Q: The target is an integrase-like protein from Micrococcaceae, and the binder is a nanobody.

Target: MYSDEKRPIIRDTTGLSRSYRFRWWAKYVGYTFFGPADVQPHLNPLEKLKHERALRVLRAHEAAGTPAPQEVVDAARDL

Starting nanobody: QVQLVESGGGLVQAGGSLRLSCAASGSIDDDLAMGWYRQAPGKQRDFLAVIFSSGYALYADSVKGRFTISRDNAKNTAYLQMNSLKVEDTAVYYCAALPLSDGGTLYWGQGTQVTVSS

Folding the sequences together gives this model.
Amino acid sequence: MYSDEKRPIIRDTTGLSRSYRFRWWAKYVGYTFFGPADVQPHLNPLEKLKHERALRVLRAHEAAGTPAPQEVVDAARDL
Amino acid sequence: QVQLVESGGGLVQAGGSLRLSCAASGSIDDDLAMGWYRQAPGKQRDFLAVIFSSGYALYADSVKGRFTISRDNAKNTAYLQMNSLKVEDTAVYYCAALPLSDGGTLYWGQGTQVTVSS
């Protein structure tokens, strides 16, 4: 039941520079187009990438003293 | 809600060239990565190239130097220029697109046949 949750790509970009966002999407696109063809990725690189981004946004809200949206909290959760 | 239509496939002699097009329509933002795959009979689908709206492109090593991906952002159309074609390039070529603003749903076209004769 809980095992079929997947991290969303959060829409909140608080604290993410333009350079970070470009590099993040380049990695995401690269993993999407290169990676899943026939590899056995025990490390789910797309999930890690989404998690790292969510953590960065969460930390930006903490630093700003603003509440993080639920999507950010959910995406930052360890699974 | 992205629809992709490939065109430009066909029969070509080895050593020849062919240009594929992929037109994207539907609910599209400016941030759409567009790419190409191919699948030969009995083989897994292979990634070929992807291009960002900025013009930045990534290529599989197997086609680097022979294939060039480009795009026309005003038309939401990506192109795959294929030069020095070999019989081994015979496959169904698929367009794929990844909206970068919407949570990353990958969309696929129906495919276009490319046949390279010797």

How does this design sit on the target?

A: It covers a hydrophobic helical face. Target Phe33 is surrounded by binder Tyr37, Phe47, Val50, Ala96, Leu98 and Leu106, with Tyr37 also hydrogen-bonding to its backbone. The binder's CDR2 loop lies along target Phe22, Trp25, Ala26, Val29 and Phe34. Numbering is sequential along each chain, without an antibody scheme. All structures and binding effects here are computed, not measured.

Q: Each mutant is compared with the parent sequence, meaning the best design so far. What does Leu98Met do in the binder's CDR3?

A: It is predicted to weaken binding. Leu98 nestles among target Tyr28, Val29, Thr32 and Phe33, whereas the mutant cannot be placed reliably. Methionine is also hydrophobic, but its flexible, unbranched chain may fit less snugly.

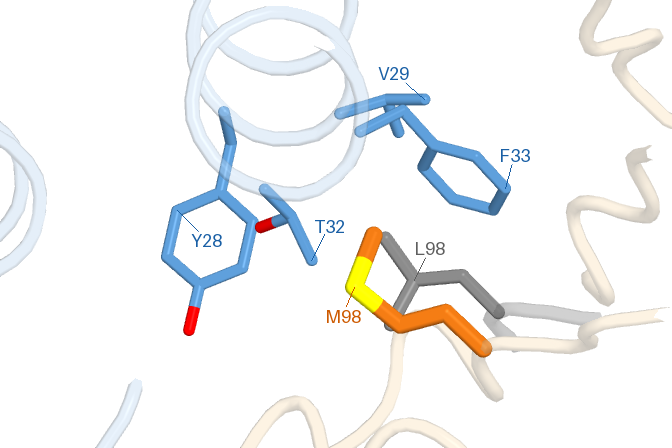
Leu98Met is shown beside target Tyr28, Val29, Thr32 and Phe33, with the old side chain gray, the new one orange and target residues blue. Only one of the repeated predictions is pictured each time, with dashes for its possible hydrogen bonds; the discussion ignores those that don't recur across predictions.

Q: And Leu98Gly?

A: The modelled interface deteriorates, with no dependable binding arrangement. Glycine removes the side chain that spans target Tyr28 to Phe33, probably leaving a gap and loosening the loop.

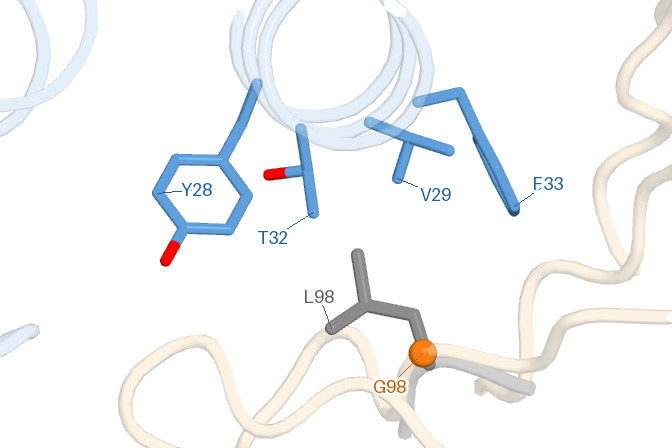
Leu98Gly appears with target Tyr28, Val29, Thr32 and Phe33.

Q: What about Gly35Ser in CDR1, with Leu58Ser and Tyr59Phe in CDR2?

A: Together they are predicted to diminish binding. In the parent sequence, Leu58 rests against target Phe34, while binder Gly35 and Tyr59 only graze the target. Losing leucine's nonpolar surface may matter, but the mutant's placement is uncertain and the replacements cannot be separated.

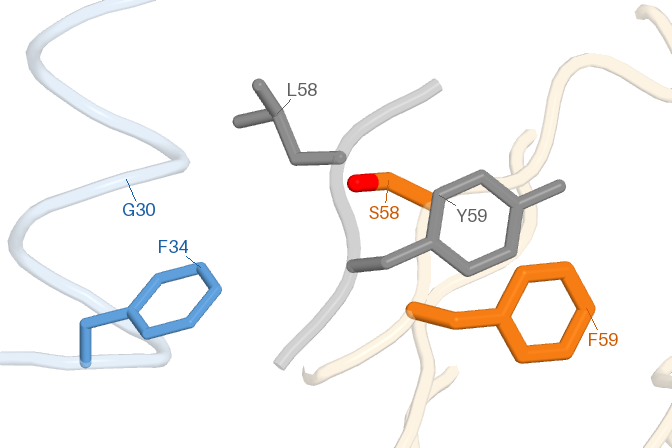
Leu58Ser and Tyr59Phe are shown with target Gly30 and Phe34.

Q: How does Leu98Tyr fare?

A: The modelled interaction gets weaker, and no trustworthy pose emerges. A large, flat ring may not suit the space leucine fills beside target Val29 and Phe33.

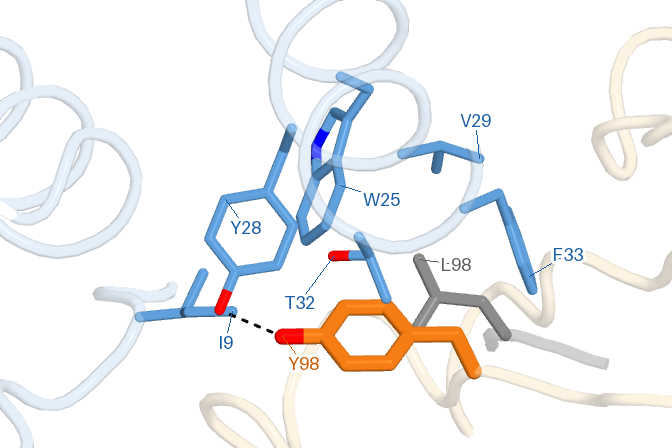
Leu98Tyr is drawn among target Ile9, Trp25, Tyr28, Val29, Thr32 and Phe33.

Q: Suppose Ser54Val in CDR2 joins Leu100Gln and Leu106Tyr in CDR3?

A: That mutant is predicted to weaken binding. Binder Ser54 originally brushes target Phe22, Leu100 meets target Trp25, and Leu106 covers target Thr32 and Phe33. The new contacts are unresolved, though making one leucine polar and the other bulkier could disturb this packing.

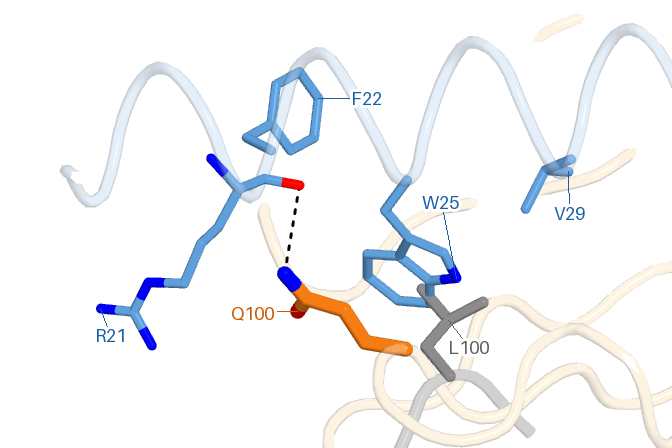
Leu100Gln appears with target Arg21, Phe22, Trp25 and Val29.

Q: What comes of Leu58Arg, Leu98Asp and Gly103Tyr?

A: The modelled interface deteriorates, and the nanobody finds no convincing position. Charges replace leucines that lie against target Phe34 and Phe33, and burying charge is usually costly. CDR3's Gly103 only skims target Ile9, and the tyrosine's own effect cannot be read here.

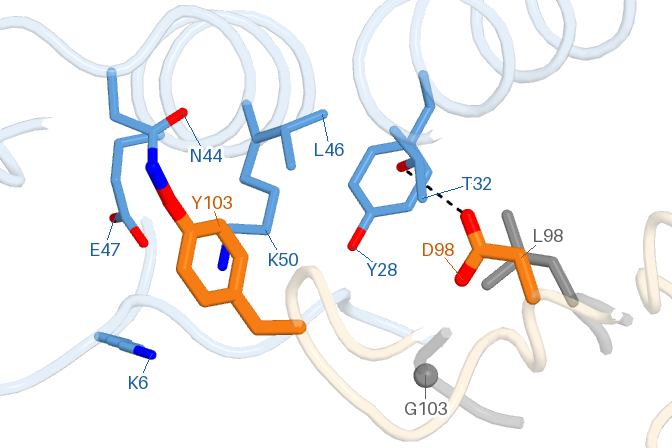
Leu98Asp and Gly103Tyr are shown with target residues including Tyr28, Thr32 and Lys50.

Q: And Leu58Gly, Tyr59Pro and Gly104Ile?

A: These are predicted to diminish binding. No reliable structure shows why, but glycine removes the side chain facing target Phe34, and proline may distort the adjoining strand. Isoleucine adds bulk in CDR3, where Gly104 lightly touches target Ile9 and Tyr28.

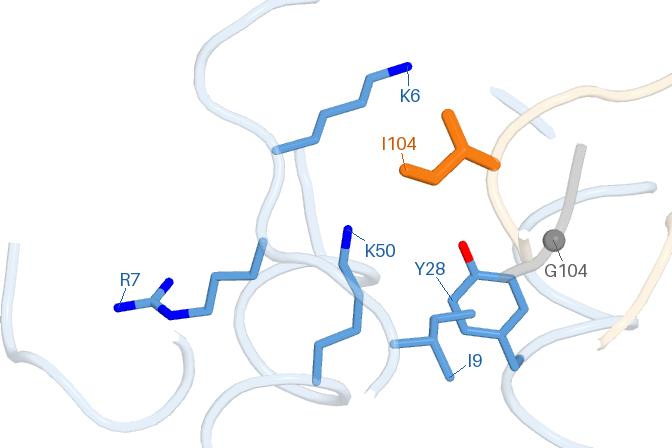
Gly104Ile is drawn with target Lys6, Arg7, Ile9, Tyr28 and Lys50.

Q: What happens with Gly35Trp, Leu58Asn and Pro99Tyr?

A: The modelled interaction gets weaker, and its geometry is unclear. Binder Gly35 and Pro99 just reach target Phe33 and Trp25, respectively, so large rings might crowd those spots. Asparagine also puts a polar group where leucine meets target Phe34.

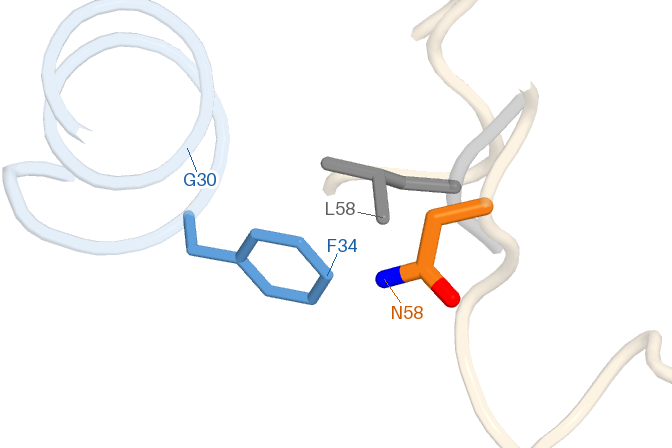
Leu58Asn, laid onto the earlier design's pose, appears with target Gly30 and Phe34.

Q: How about Ala33Ile in CDR1?

A: It is predicted to weaken binding. The binder's alanine already touches target Val29, so a branched side chain may lack room, although the mutant gives no firm pose to confirm that.

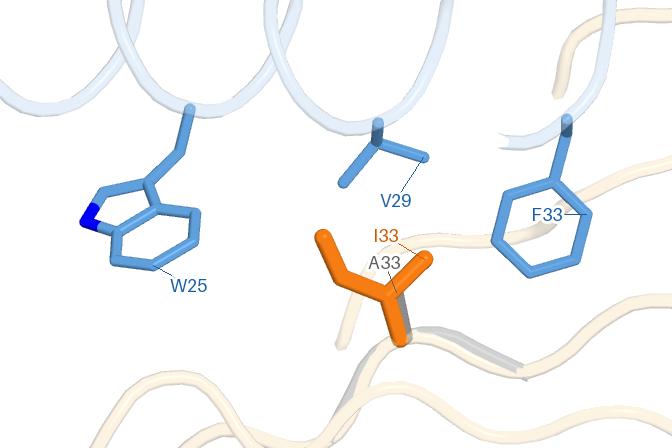
Ala33Ile, laid onto the earlier design's pose, is shown with target Trp25, Val29 and Phe33.

Q: What does Gly35Ala do?

A: The modelled interface deteriorates, leaving the new contacts uncertain. Binder Gly35 sits at the edge of target Phe33, and perhaps even a methyl group intrudes on the space that ring needs.

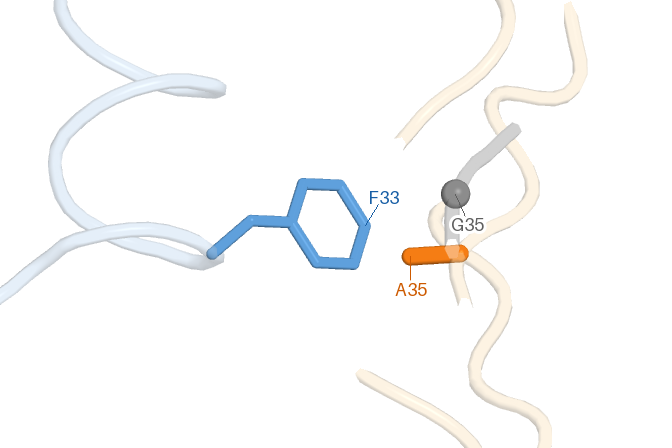
Gly35Ala is drawn beside target Phe33.

Q: And Tyr59Val?

A: This replacement is predicted to diminish binding. Binder Tyr59 hardly reaches target Phe34 and the mutant has no settled placement, so the contacts don't explain the result. The starting design remains the parent sequence.

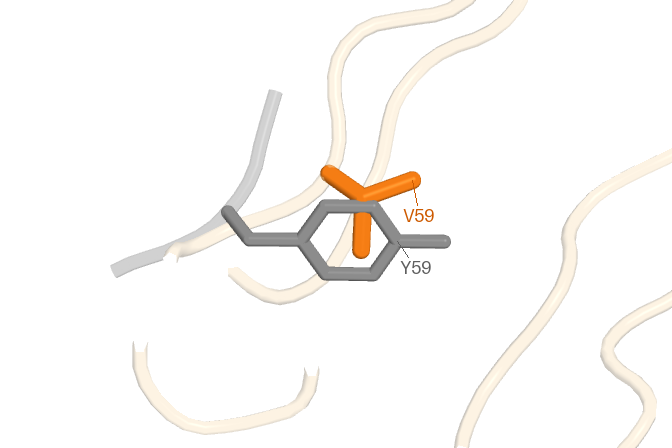
Tyr59Val is shown with no target residue close enough to be drawn.

Q: How does Phe52Leu in CDR2 fare?

A: It is predicted to strengthen binding greatly, and the mutant becomes the parent sequence. Leucine meets target Trp25, Ala26 and Val29, just as phenylalanine does, so new partners don't explain the gain. Plausibly, the smaller hydrophobic side chain lets the helix settle more comfortably against the nanobody.

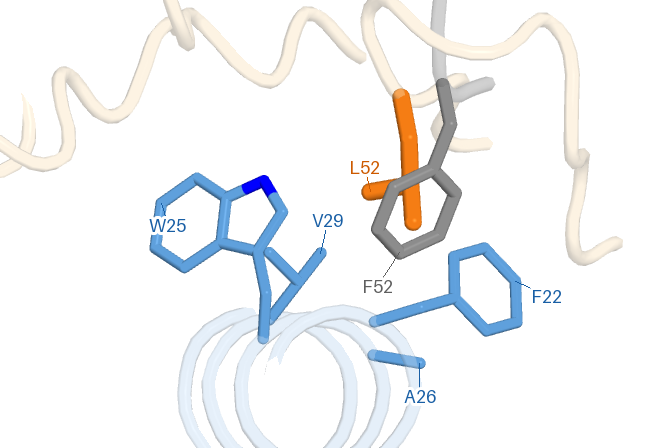
Phe52Leu appears with target Phe22, Trp25, Ala26 and Val29.

Q: What about Pro99Leu, Leu100Asp and Asp102Ser in CDR3?

A: The modelled interaction gets weaker. In this parent sequence, Leu100 lies against target Ile9 and Trp25, and aspartate keeps only Trp25. Binder position 99 still grazes that tryptophan, while position 102 has no lasting contact either way. Lost packing or the loss of proline's rigidity could be responsible.

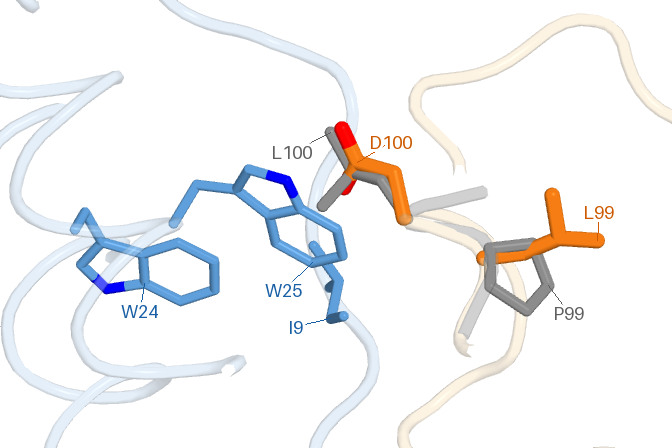
Leu100Asp and Pro99Leu are shown with target Ile9, Trp24 and Trp25.

Q: And Leu98Asp, Pro99Leu and Gly103Tyr?

A: The modelled interface deteriorates sharply, with no credible pose. Binder Leu98 here contacts target Trp25, Tyr28, Val29, Thr32 and Phe33, whereas binder Pro99 and Gly103 are peripheral. A carboxylate in that largely nonpolar patch is the likeliest cause, though it isn't isolated.

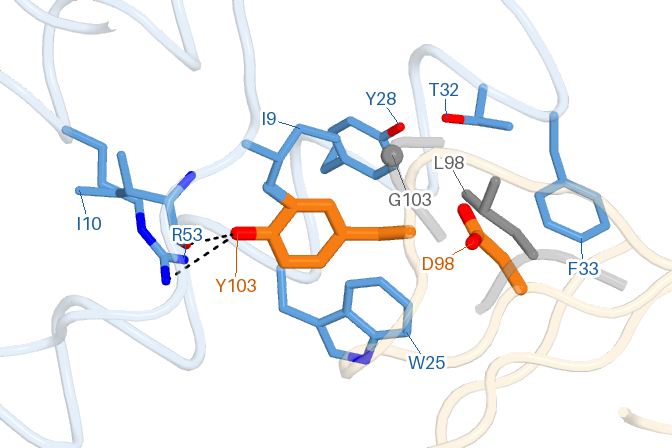
Leu98Asp and Gly103Tyr appear with target residues including Ile9, Trp25, Tyr28 and Phe33.

Q: What comes of Gly35Ser, Leu52Ile and Ala96Ser?

A: They are predicted to weaken binding. Binder Ser35 now presses on target Phe33, but Ser96 loses alanine's contact with it, and binder Tyr37 loses its hydrogen bond to that residue's backbone. Ile52 trades target Ala26 for Phe22. Binder Ala33 and Leu98 both leave target Val29, with Ala33 meeting target Trp25 instead. This suggests that the replacements together shift the helix in its seat.

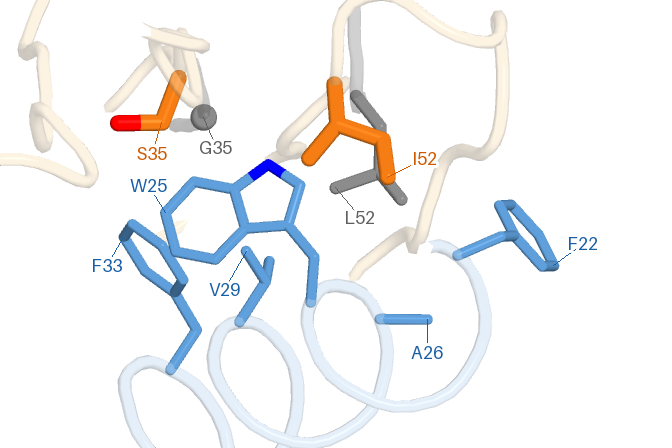
Leu52Ile and Gly35Ser are drawn with target Phe22, Trp25, Ala26, Val29 and Phe33.

Q: What does Leu58Asn do alone?

A: The modelled interaction gets weaker. Leucine's packing against target Phe34 dwindles to a glancing touch, although binder Leu52 picks up target Phe22. A short polar amide seems a poor partner for the Phe34 ring.

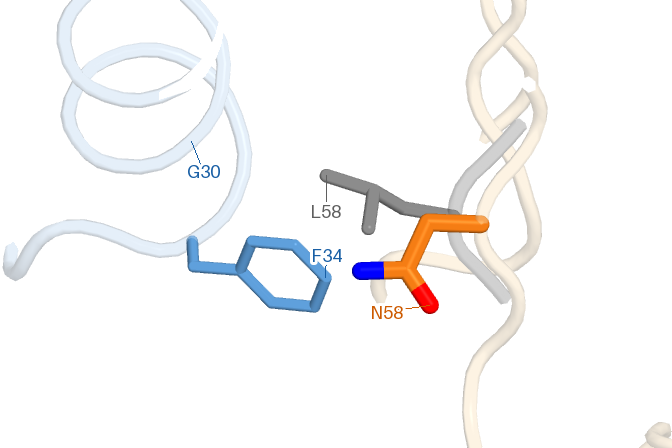
Leu58Asn is shown beside target Gly30 and Phe34.

Q: And Gly103Tyr alone?

A: It is predicted to boost binding and joins Leu52 in the parent sequence. Where glycine only skims target Ile9 and Tyr28, tyrosine lies against target Ile9, Trp24, Trp25, Tyr28 and Lys50. It hydrogen-bonds to the backbone of target Ile10, and its own backbone bonds to target Tyr28. These gains apparently outweigh binder Leu58 slipping off target Phe34 and binder Leu100 off target Ile9. Both earlier mutants containing this tyrosine also carry Leu98Asp, which may mask its benefit.

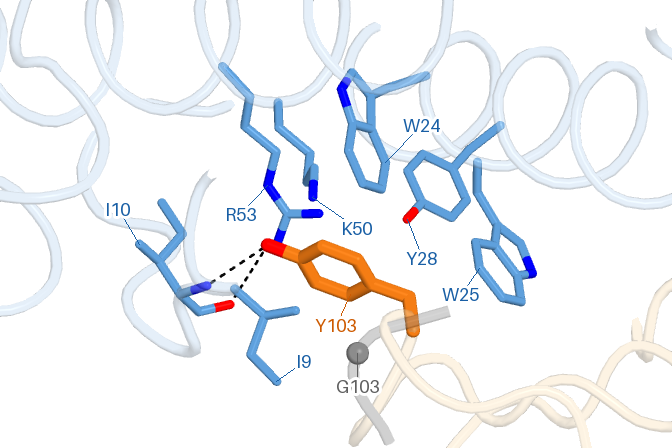
Gly103Tyr appears with target Ile9, Ile10, Trp24, Trp25, Tyr28, Lys50 and Arg53.

Q: What happens with Leu58Met, Leu100Asp and Gly104Pro?

A: The modelled interface improves, and all three are carried forward. Binder Met58 reaches target Val29, Gly30 and Phe34, where leucine now only brushes Gly30. Asp100 keeps target Trp25 and adds a salt bridge and a backbone hydrogen bond to target Arg11. Pro104 rests on target Ile9 and Tyr28, replacing glycine's faint touch on Ile9 and perhaps stiffening the loop.

Elsewhere, binder Asp102 forms a backbone-to-backbone hydrogen bond with target Ile9, and binder Tyr103 meets target Pro8. Binder Asp31 loses its hydrogen bond and packing with target Trp25, and binder Ala96 leaves target Phe33. No single replacement can take the credit. Asp100 makes no salt bridge in the earlier mutant containing it, so its value probably depends on the surrounding loop.

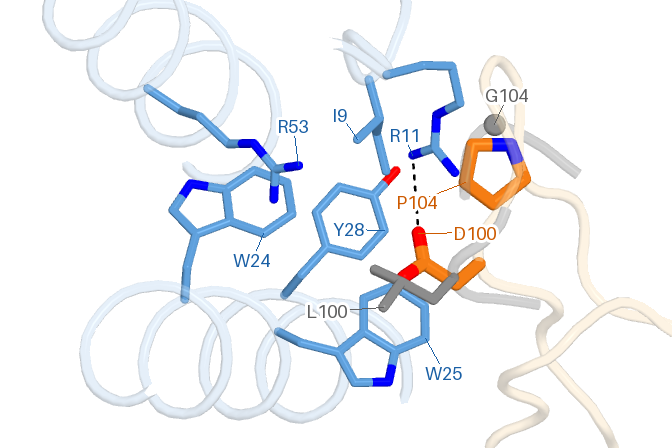
Leu100Asp and Gly104Pro are shown with target Ile9, Arg11, Trp24, Trp25, Tyr28 and Arg53.

Q: Which design is best overall?

A: The one carrying Phe52Leu, Leu58Met, Leu100Asp, Gly103Tyr and Gly104Pro. It is predicted to bind far better than the start, with a confidently modelled interface.

Final nanobody: QVQLVESGGGLVQAGGSLRLSCAASGSIDDDLAMGWYRQAPGKQRDFLAVILSSGYAMYADSVKGRFTISRDNAKNTAYLQMNSLKVEDTAVYYCAALPDSDYPTLYWGQGTQVTVSS

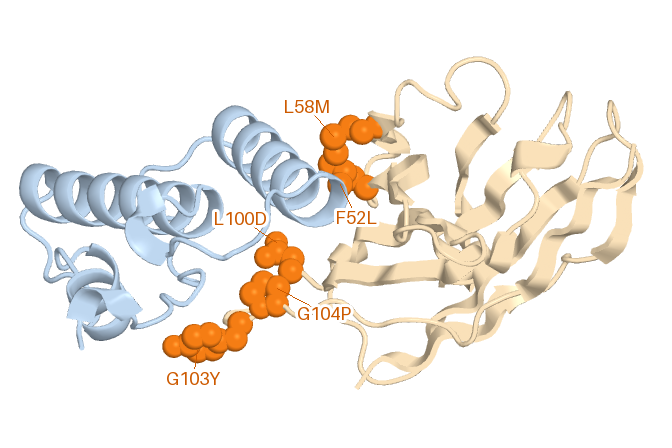
The whole final complex shows the target in pale blue and the binder in pale orange, with side chains that differ from the start as orange spheres.

Q: So what does this target want from a binder?

A: The predictions favor a closely fitted hydrophobic surface for target Trp25, Val29, Phe33 and Phe34. Binder Tyr37, Phe47, Val50 and Leu106 enclose target Phe33, with Tyr37 holding its backbone. Leucine is the preferred residue among those tried at binder positions 52 and 98, and a long nonpolar side chain such as methionine appears to suit position 58.

They also favor a CDR3 that reaches the target loop from Pro8 to Arg11. Binder Tyr103 helps as a single replacement, although target Pro8 is its only clear partner in the final model. Asp100, opposite target Arg11, and Pro104, against target Ile9 and Tyr28, are supported only as a set with Met58.

The predictions argue against enlarging binder Ala33 or Gly35, replacing Leu98, putting valine at position 59, or placing polar side chains at position 58. Charge appears best kept off the hydrophobic helical face and placed where the target offers an opposite charge.